User: An exposed leucine, with arginines on the strands nearby, marks a site on the extracellular solute-binding protein (Family 3) from Saccharopolyspora. How does this 84-residue minibinder sit against it?

Target: MRIRALVALVSVAAVLSGCGQDAPPGSNALPPPNLPAPTTPAPSSPAPSVGDSVELDTSPTIERIKQRRQLLVGVRVDAPQFVTRDPAGEYQGFDVEIARDLAKRIGLAPTQVQYRRLPSTLLLDAVASGNVDVLLGGTADSPQLAAVGPYVVTDSKRYVLIKSDDKKLAEQLQQMLDAAVADGSWQRAYDATLRPAGINARPH

Starting binder: SFVMLTIALAIAASDDEESEEFFVLMMRNEYEMYLGRVARTEPPGTGREGRRTQRVYEWFAANRRLSDREIVRRLKPFMRELLQ

The two are predicted to dock like this:
């Protein structure tokens, strides 16, 4: 009854809801990151074809992560073989090593990763709402989200889940995961965590 | 969609303060989206789960100005009663 009376008042504000962008919080509301100051067009001098085109093609989500200086990583509370938190609050495990590697490739320190332990019932909503940037340990059968990977294969495949409309982030993350396999970072993460636990795994 | 009820259930089942604080943040964000849905005349759902979800929204509307720790403390007994 009283909530419906409040609905009537909020209904007046619903006229403003015609913008049509309600999924990613603030992704369209923010000015472009580092809006190119149109008054200083010296792009021709500073290495435009290599570094600049890579920077210009970087996901808006990665740019927000860099500006925030924090990577928000959802991890599964039901997967202690991949991630644990000790009583002192320190996170350990294969998923932690992968998260730190991703943070490094984004340009963050390992201490700039914030972990969010999620029960199975909140995994999808935490990603879809933008309360985490990525989820480790997801499956590829979630139609509301995009799955990158797999990043590790045991008796099942584990994926990085992101918002479904974030195709550039998906491309960048896949490139980072491939690079981690190619340069030995994946193997070192495995050797430090899953191998001592007796868990056989592959990157794909 | 019963997202607010799902978040409240996660708080009620949790014994981890770091996670509870994060779940309250999720609850606050869901409440803001709820106000938008109500303004567009989108109901929270039907049946028992819909009624419980509505009760959690009403409870949160009355308690949202409390600290995160106080919300967790008061929400747990509320959820026990709600689920009876």
């Amino acid at each position: 009854m009283r909530i419906r009376a409040l609905v009537a008042l909020v209904s007046v504000a619903a006229v403003l809801s015609g913008c049509g962008q309600d999924a990613p919080p603030g992704s369209n509301a923010l000015p472009p990151p580092n809006l190119p100051a149109p008054t200083t067009p010296a792009p021709s001098s500073p290495a435009p074809s290599v570094g600049d085109s890579v920077e210009l093609d970087t996901s808006p989500t990665i740019e927000r992560i860099k500006q925030r200086r924090q990577l928000l990583v959802g991890v599964r509370v039901d997967a202690p073989q991949f991630v644990t938190r000790d009583p002192a609050g320190e996170y350990q495990g294969f998923d932690v090593e992968i998260a730190r590697d991703l943070a490094k490739r984004i340009g963050l320190a390992p201490t700039q990763v914030q972990y969010r332990r999620l029960p199975s019932t909140l995994l999808l909503d935490a990603v879809a709402s933008g309360n985490v940037d990525v989820l480790l340990g997801g499956t590829a059968d979630s139609p509301q989200l995009a799955a990158v990977g797999p990043y590790v294969v045991t008796d099942s495949k584990r994926y990085v889940l992101i918002k479904s409309d974030d195709k550039k982030l998906a491309e960048q993350l896949q490139q980072m995961l491939d690079a981690a396999v190619a340069d030995g970072s994946w193997q070192r993460a495995y050797d430090a965590t899953l191998r001592p636990a007796g868990i056989n795994a592959r990157p794909h | 969609s019963f997202v607010m009820l799902t978040i409240a259930l996660a708080i009620a089942a949790s014994d981890d303060e770091e996670s509870e604080e994060f779940f309250v943040l999720m609850m606050r964000n869901e409440y803001e989206m709820y106000l938008g849905r109500v303004a567009r005349t989108e109901p929270p759902g039907t049946g028992r789960e819909g009624r419980r979800t509505q009760r959690v929204y009403e409870w949160f509307a009355a308690n949202r100005r409390l600290s995160d720790r106080e919300i967790v403390r008061r929400l747990k007994p509320f959820m026990r009663e709600l689920l009876q």

Model: All structures and outcomes here are computed rather than measured, so real binding may differ. On the binder's first helix, Thr6 and Ala10 meet that leucine, target Leu122, with Thr6 also against target Thr121 and Val3 against target Asp125. From the second helix, Phe22, Phe23 and Met26 cover the surface around target Leu118 and Leu122, while Asn29 hydrogen-bonds to target Asn131. Binder Asp16 forms salt bridges with target Arg85 and Arg117, and binder Glu18 pairs with Arg85 and hydrogen-bonds to target Tyr91.

User: What does D16T do in the first trial?

Model: It ranks far lower than the start. Threonine removes the negative charge that this binder loop offers to target Arg85 and Arg117, and the variant cannot be placed reliably. Those salt bridges probably help anchor the binder.

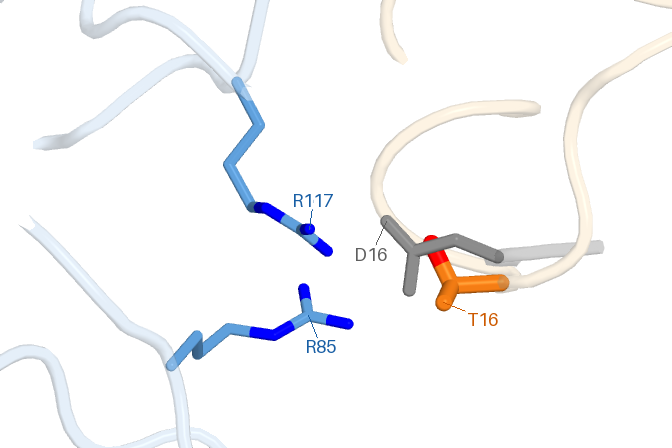
D16T laid onto the earlier pose beside target Arg85 and Arg117, with the old side chain gray, the new one orange and target residues blue. Dashes in these pictures mark polar contacts in a single prediction; the text follows the consensus of the predictions, so the two can differ.

User: And A62R, on the third helix?

Model: It is predicted to be neutral. The pose shifts, but neither alanine nor arginine keeps in contact with the target, and the start remains the current lead.

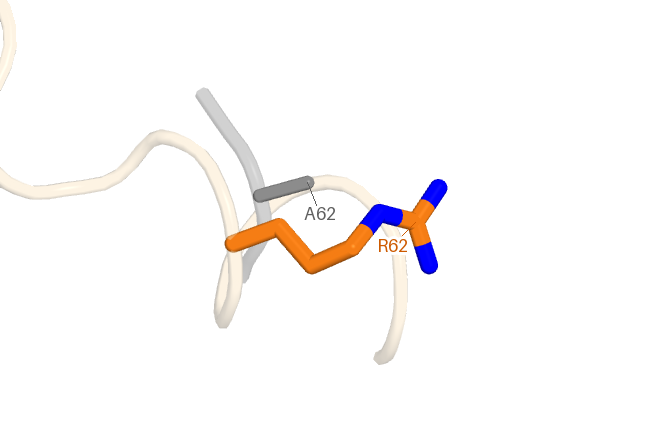
A62R, with no target residue near enough to draw.

User: How does M26L fare?

Model: The modelled interface deteriorates sharply. Binder Met26 lies against target Leu122, Ala126 and Asn131, whereas leucine, in a shifted pose, keeps only Asn131. Both are hydrophobic, but the shorter, branched leucine seems to lack the reach and flexibility to span this patch.

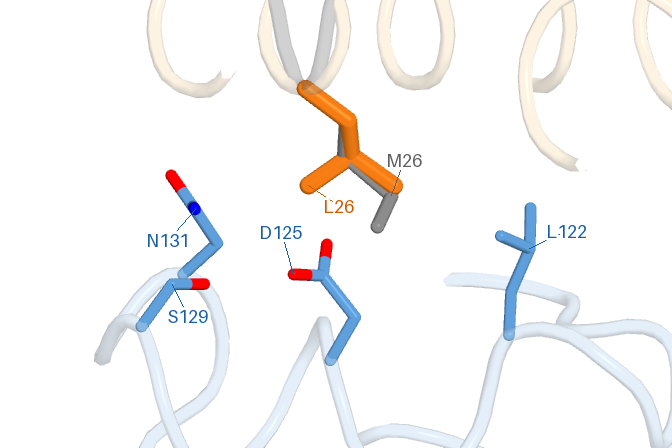
M26L near target Leu122, Asp125, Ser129 and Asn131, with the old binder laid onto the new pose.

User: What about F22I, a turn earlier on the same helix?

Model: It is a large predicted loss. The binder's ring rests on target Arg116, Leu118 and Asn131, and with isoleucine no dependable pose emerges. A compact aliphatic group apparently cannot replace the broad aromatic face.

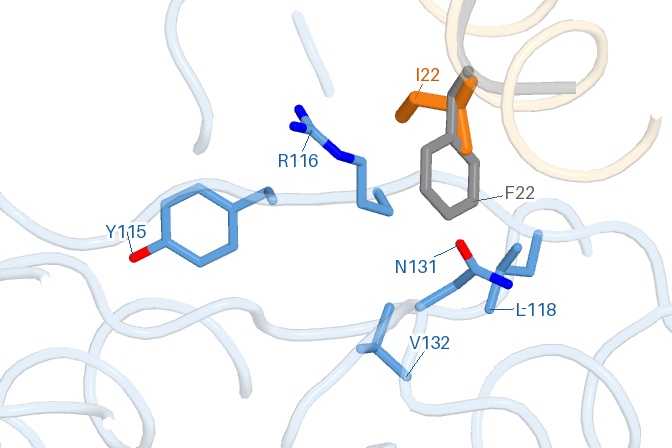
F22I laid onto the earlier pose, near target Tyr115, Arg116, Leu118, Asn131 and Val132.

User: And F22E at that position?

Model: It also scores far below the current lead. Glutamate could in principle pair with target Arg116, but the binder's placement is again uncertain. Since a hydrophobic and an acidic replacement both lose, the ring's size and shape are probably what count.

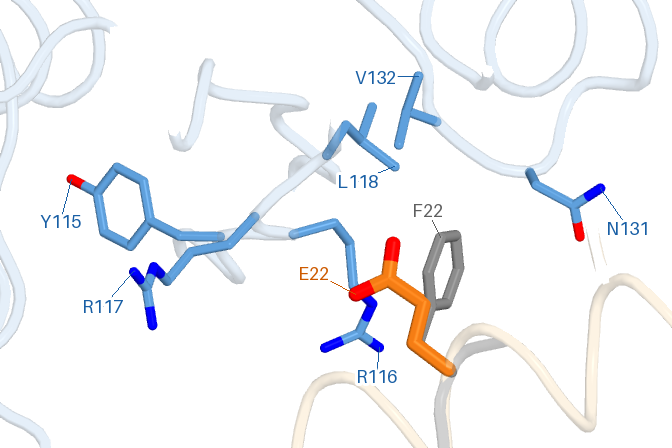
F22E laid onto the earlier pose, near target residues including Arg116, Arg117, Leu118 and Asn131.

User: What happens with I7A on the first helix?

Model: It is predicted to be strongly deleterious. Binder Ile7 only grazes target Leu122, as does alanine, yet the binder adopts a different pose. The direct contacts do not explain this, though isoleucine may brace the helices that present the binding face.

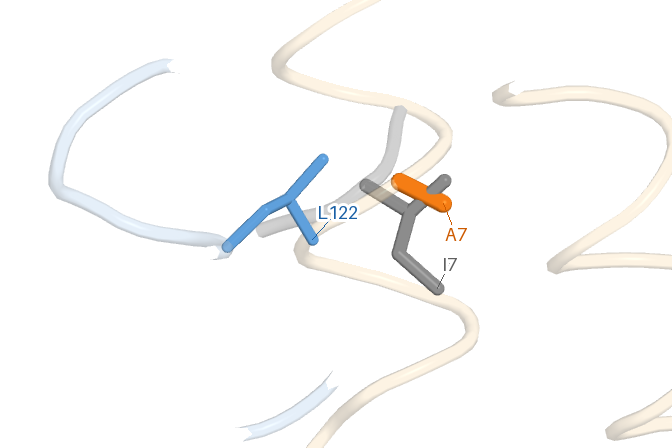
I7A beside target Leu122.

User: How does A39I compare?

Model: It ranks about level with the current lead and is not kept. Although the pose moves, this position far along the binder's second helix has no lasting target contact with either side chain.

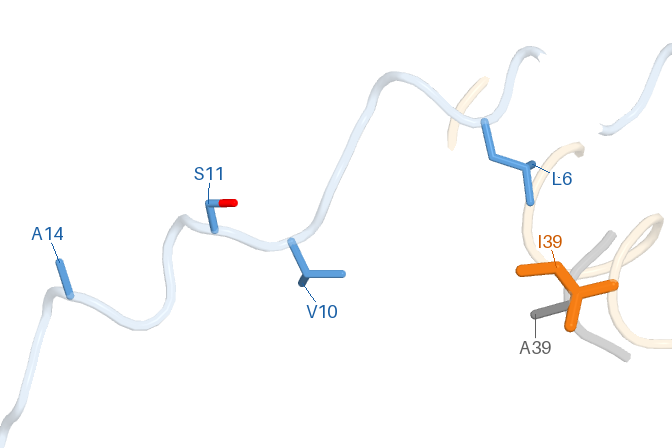
A39I with target Leu6, Val10, Ser11 and Ala14.

User: What does S19D do, near the beginning of that helix?

Model: The modelled interface improves greatly, and this variant becomes the current lead. Binder Ser19 just brushes target Arg117, whereas aspartate lies against it and forms salt bridges with both Arg117 and Arg85. Alongside binder Asp16 and Glu18, the added carboxylate probably complements this positive patch more fully. The pose also shifts, bringing binder Met26 against target Asp125 and placing binder Glu30 near that same acid, where some repulsion is possible.

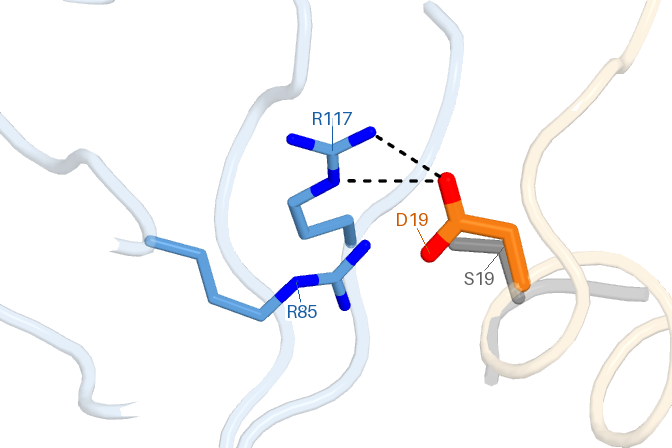
S19D with target Arg85 and Arg117.

User: With Asp19 in place, what about M26S?

Model: It ranks far lower. Binder Met26 now spans target Leu122, Asp125, Ala126 and Asn131, and small, polar serine leaves the complex without a trustworthy arrangement. Together with M26L, this suggests that the position needs a long nonpolar side chain.

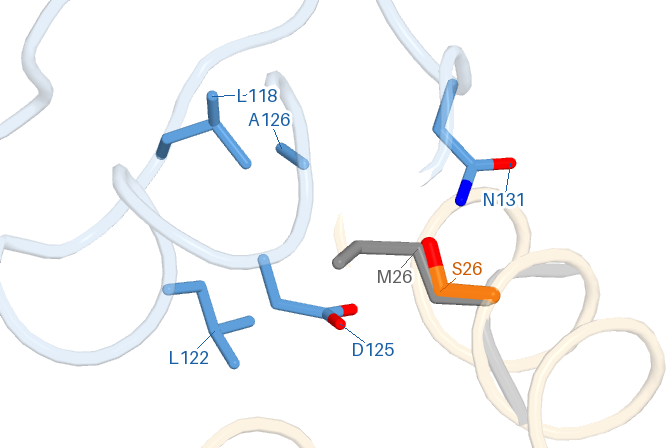
M26S laid onto the earlier pose, near target Leu118, Leu122, Asp125, Ala126 and Asn131.

User: And R55A?

Model: The ranking is essentially unchanged, so arginine stays. Despite a shift in pose, neither residue at this position on the binder's third helix engages the target consistently.

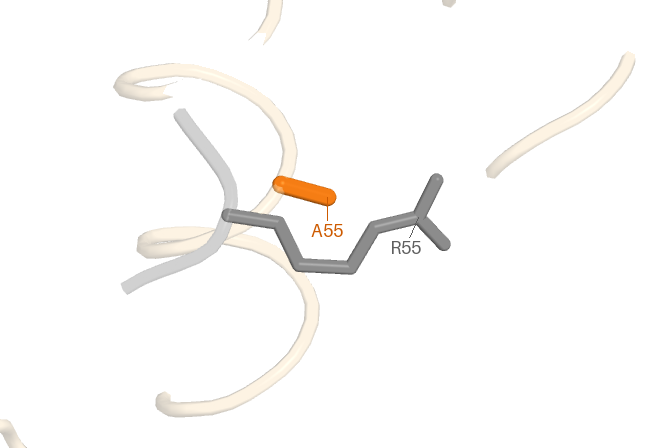
R55A, with no target residue close enough to show.

User: What comes of F23K?

Model: A large predicted loss. Binder Phe23 sits on target Pro119 and Leu122, and lysine still reaches both. The pose shifts and binder Glu30 moves away from the like charge of target Asp125, so the contacts alone do not account for the result. A flexible, charged side chain is probably a poor cover for these nonpolar residues.

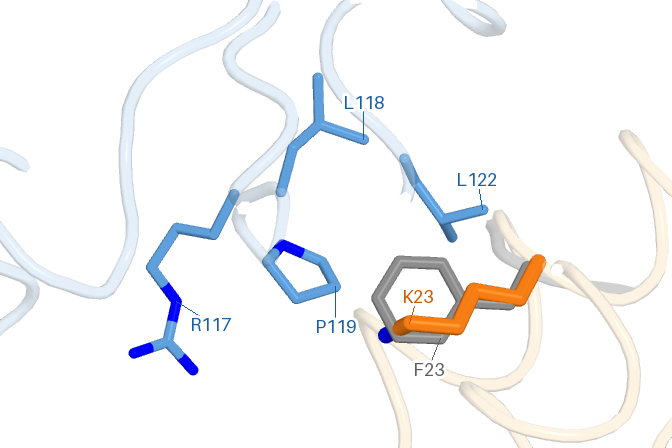
F23K with target Arg117, Leu118, Pro119 and Leu122.

User: How about E17P?

Model: This mutation is predicted to be neutral and is not carried forward. Binder Glu17 has only a glancing contact with target Met1, and proline has no persistent one. In the shifted pose, target Asp125 loses both its contact with binder Met26 and its closeness to binder Glu30. Proline is often tolerated at the start of a helix, which may apply here.

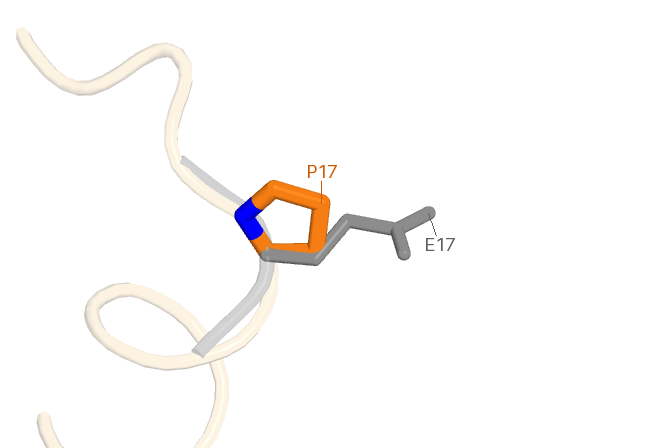
E17P, with the old binder laid onto the new pose and no target residue within drawing range.

User: Back at binder position 23, what does F23V do?

Model: It scores far below the current lead. Valine keeps target Leu122 but loses Pro119, and the binder settles in a different pose. Given the lysine result too, the patch seems to call for a side chain that is both large and nonpolar.

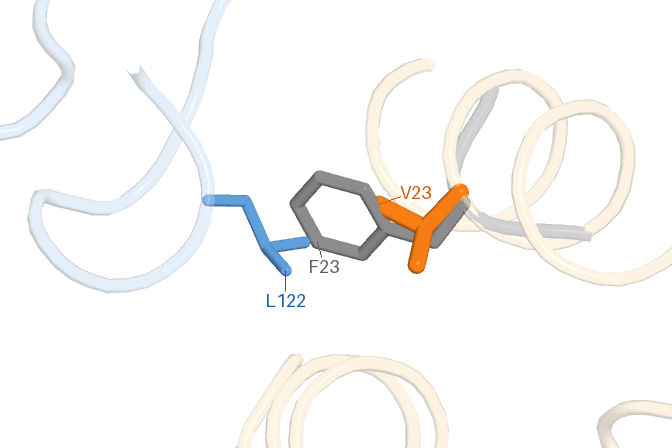
F23V beside target Leu122, with the old binder laid onto the new pose.

User: And T41G, in the loop after the second helix?

Model: It ranks higher and joins S19D in the current lead. Neither threonine nor glycine holds a contact with the target, so the contacts leave the gain unexplained. The pose does shift, and glycine's backbone freedom might let the loop turn more comfortably.

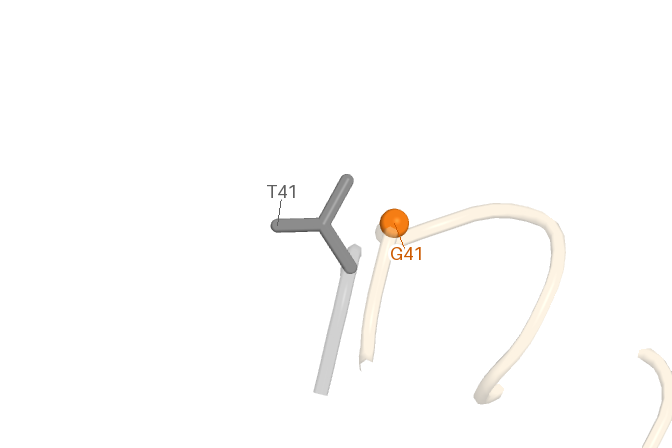
T41G, with no target residue near enough to appear.

User: What is the effect of L25V?

Model: It scores about the same as the current lead, so leucine stays. Either side chain at this position on the second helix only skims target Asn131. A shift in pose brings binder Ile7 against target Leu122, without a clear predicted benefit.

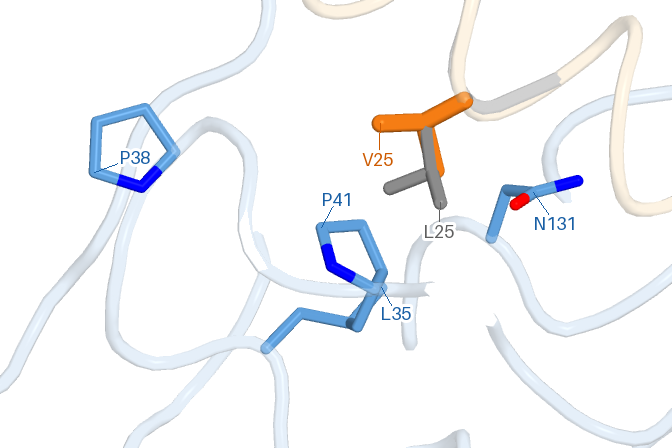
L25V near target Leu35, Pro38, Pro41 and Asn131, with the old binder laid onto the new pose.

User: Which design ranks highest overall?

Model: The S19D/T41G variant, which scores far above the start and has a confidently predicted interface.

Its sequence: SFVMLTIALAIAASDDEEDEEFFVLMMRNEYEMYLGRVARGEPPGTGREGRRTQRVYEWFAANRRLSDREIVRRLKPFMRELLQ

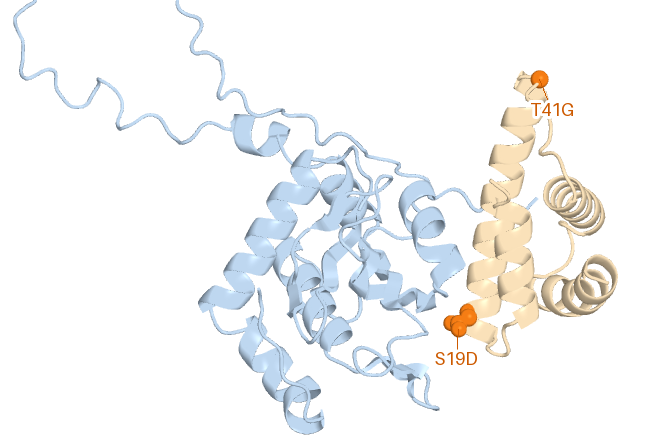
The whole final complex, with the target pale blue, the binder pale orange and the changes from the start, S19D/T41G, as orange spheres.

User: What does this target want from a binder?

Model: The predictions favor an acidic cluster beside a well-fitted hydrophobic face. Binder Asp16, Glu18 and Asp19 meet the positive patch formed by target Arg85 and Arg117. Next to them, the favored side chains are an aromatic Phe22 over target Arg116 and Leu118, an aromatic Phe23 over target Pro119 and Leu122, and a long, flexible Met26 across target Leu122, Ala126 and Asn131. Binder Val3, Thr6, Ala10 and Asn29 complete the interface, though, like Glu18, they are not varied here.

The predictions also favor isoleucine at binder position 7 and glycine at 41, possibly for their effects on the fold, and are indifferent to the mutations tried at 17, 25, 39, 55 and 62. They argue against removing the charge at 16, trading either ring for a smaller or charged side chain, and shortening Met26 or Ile7.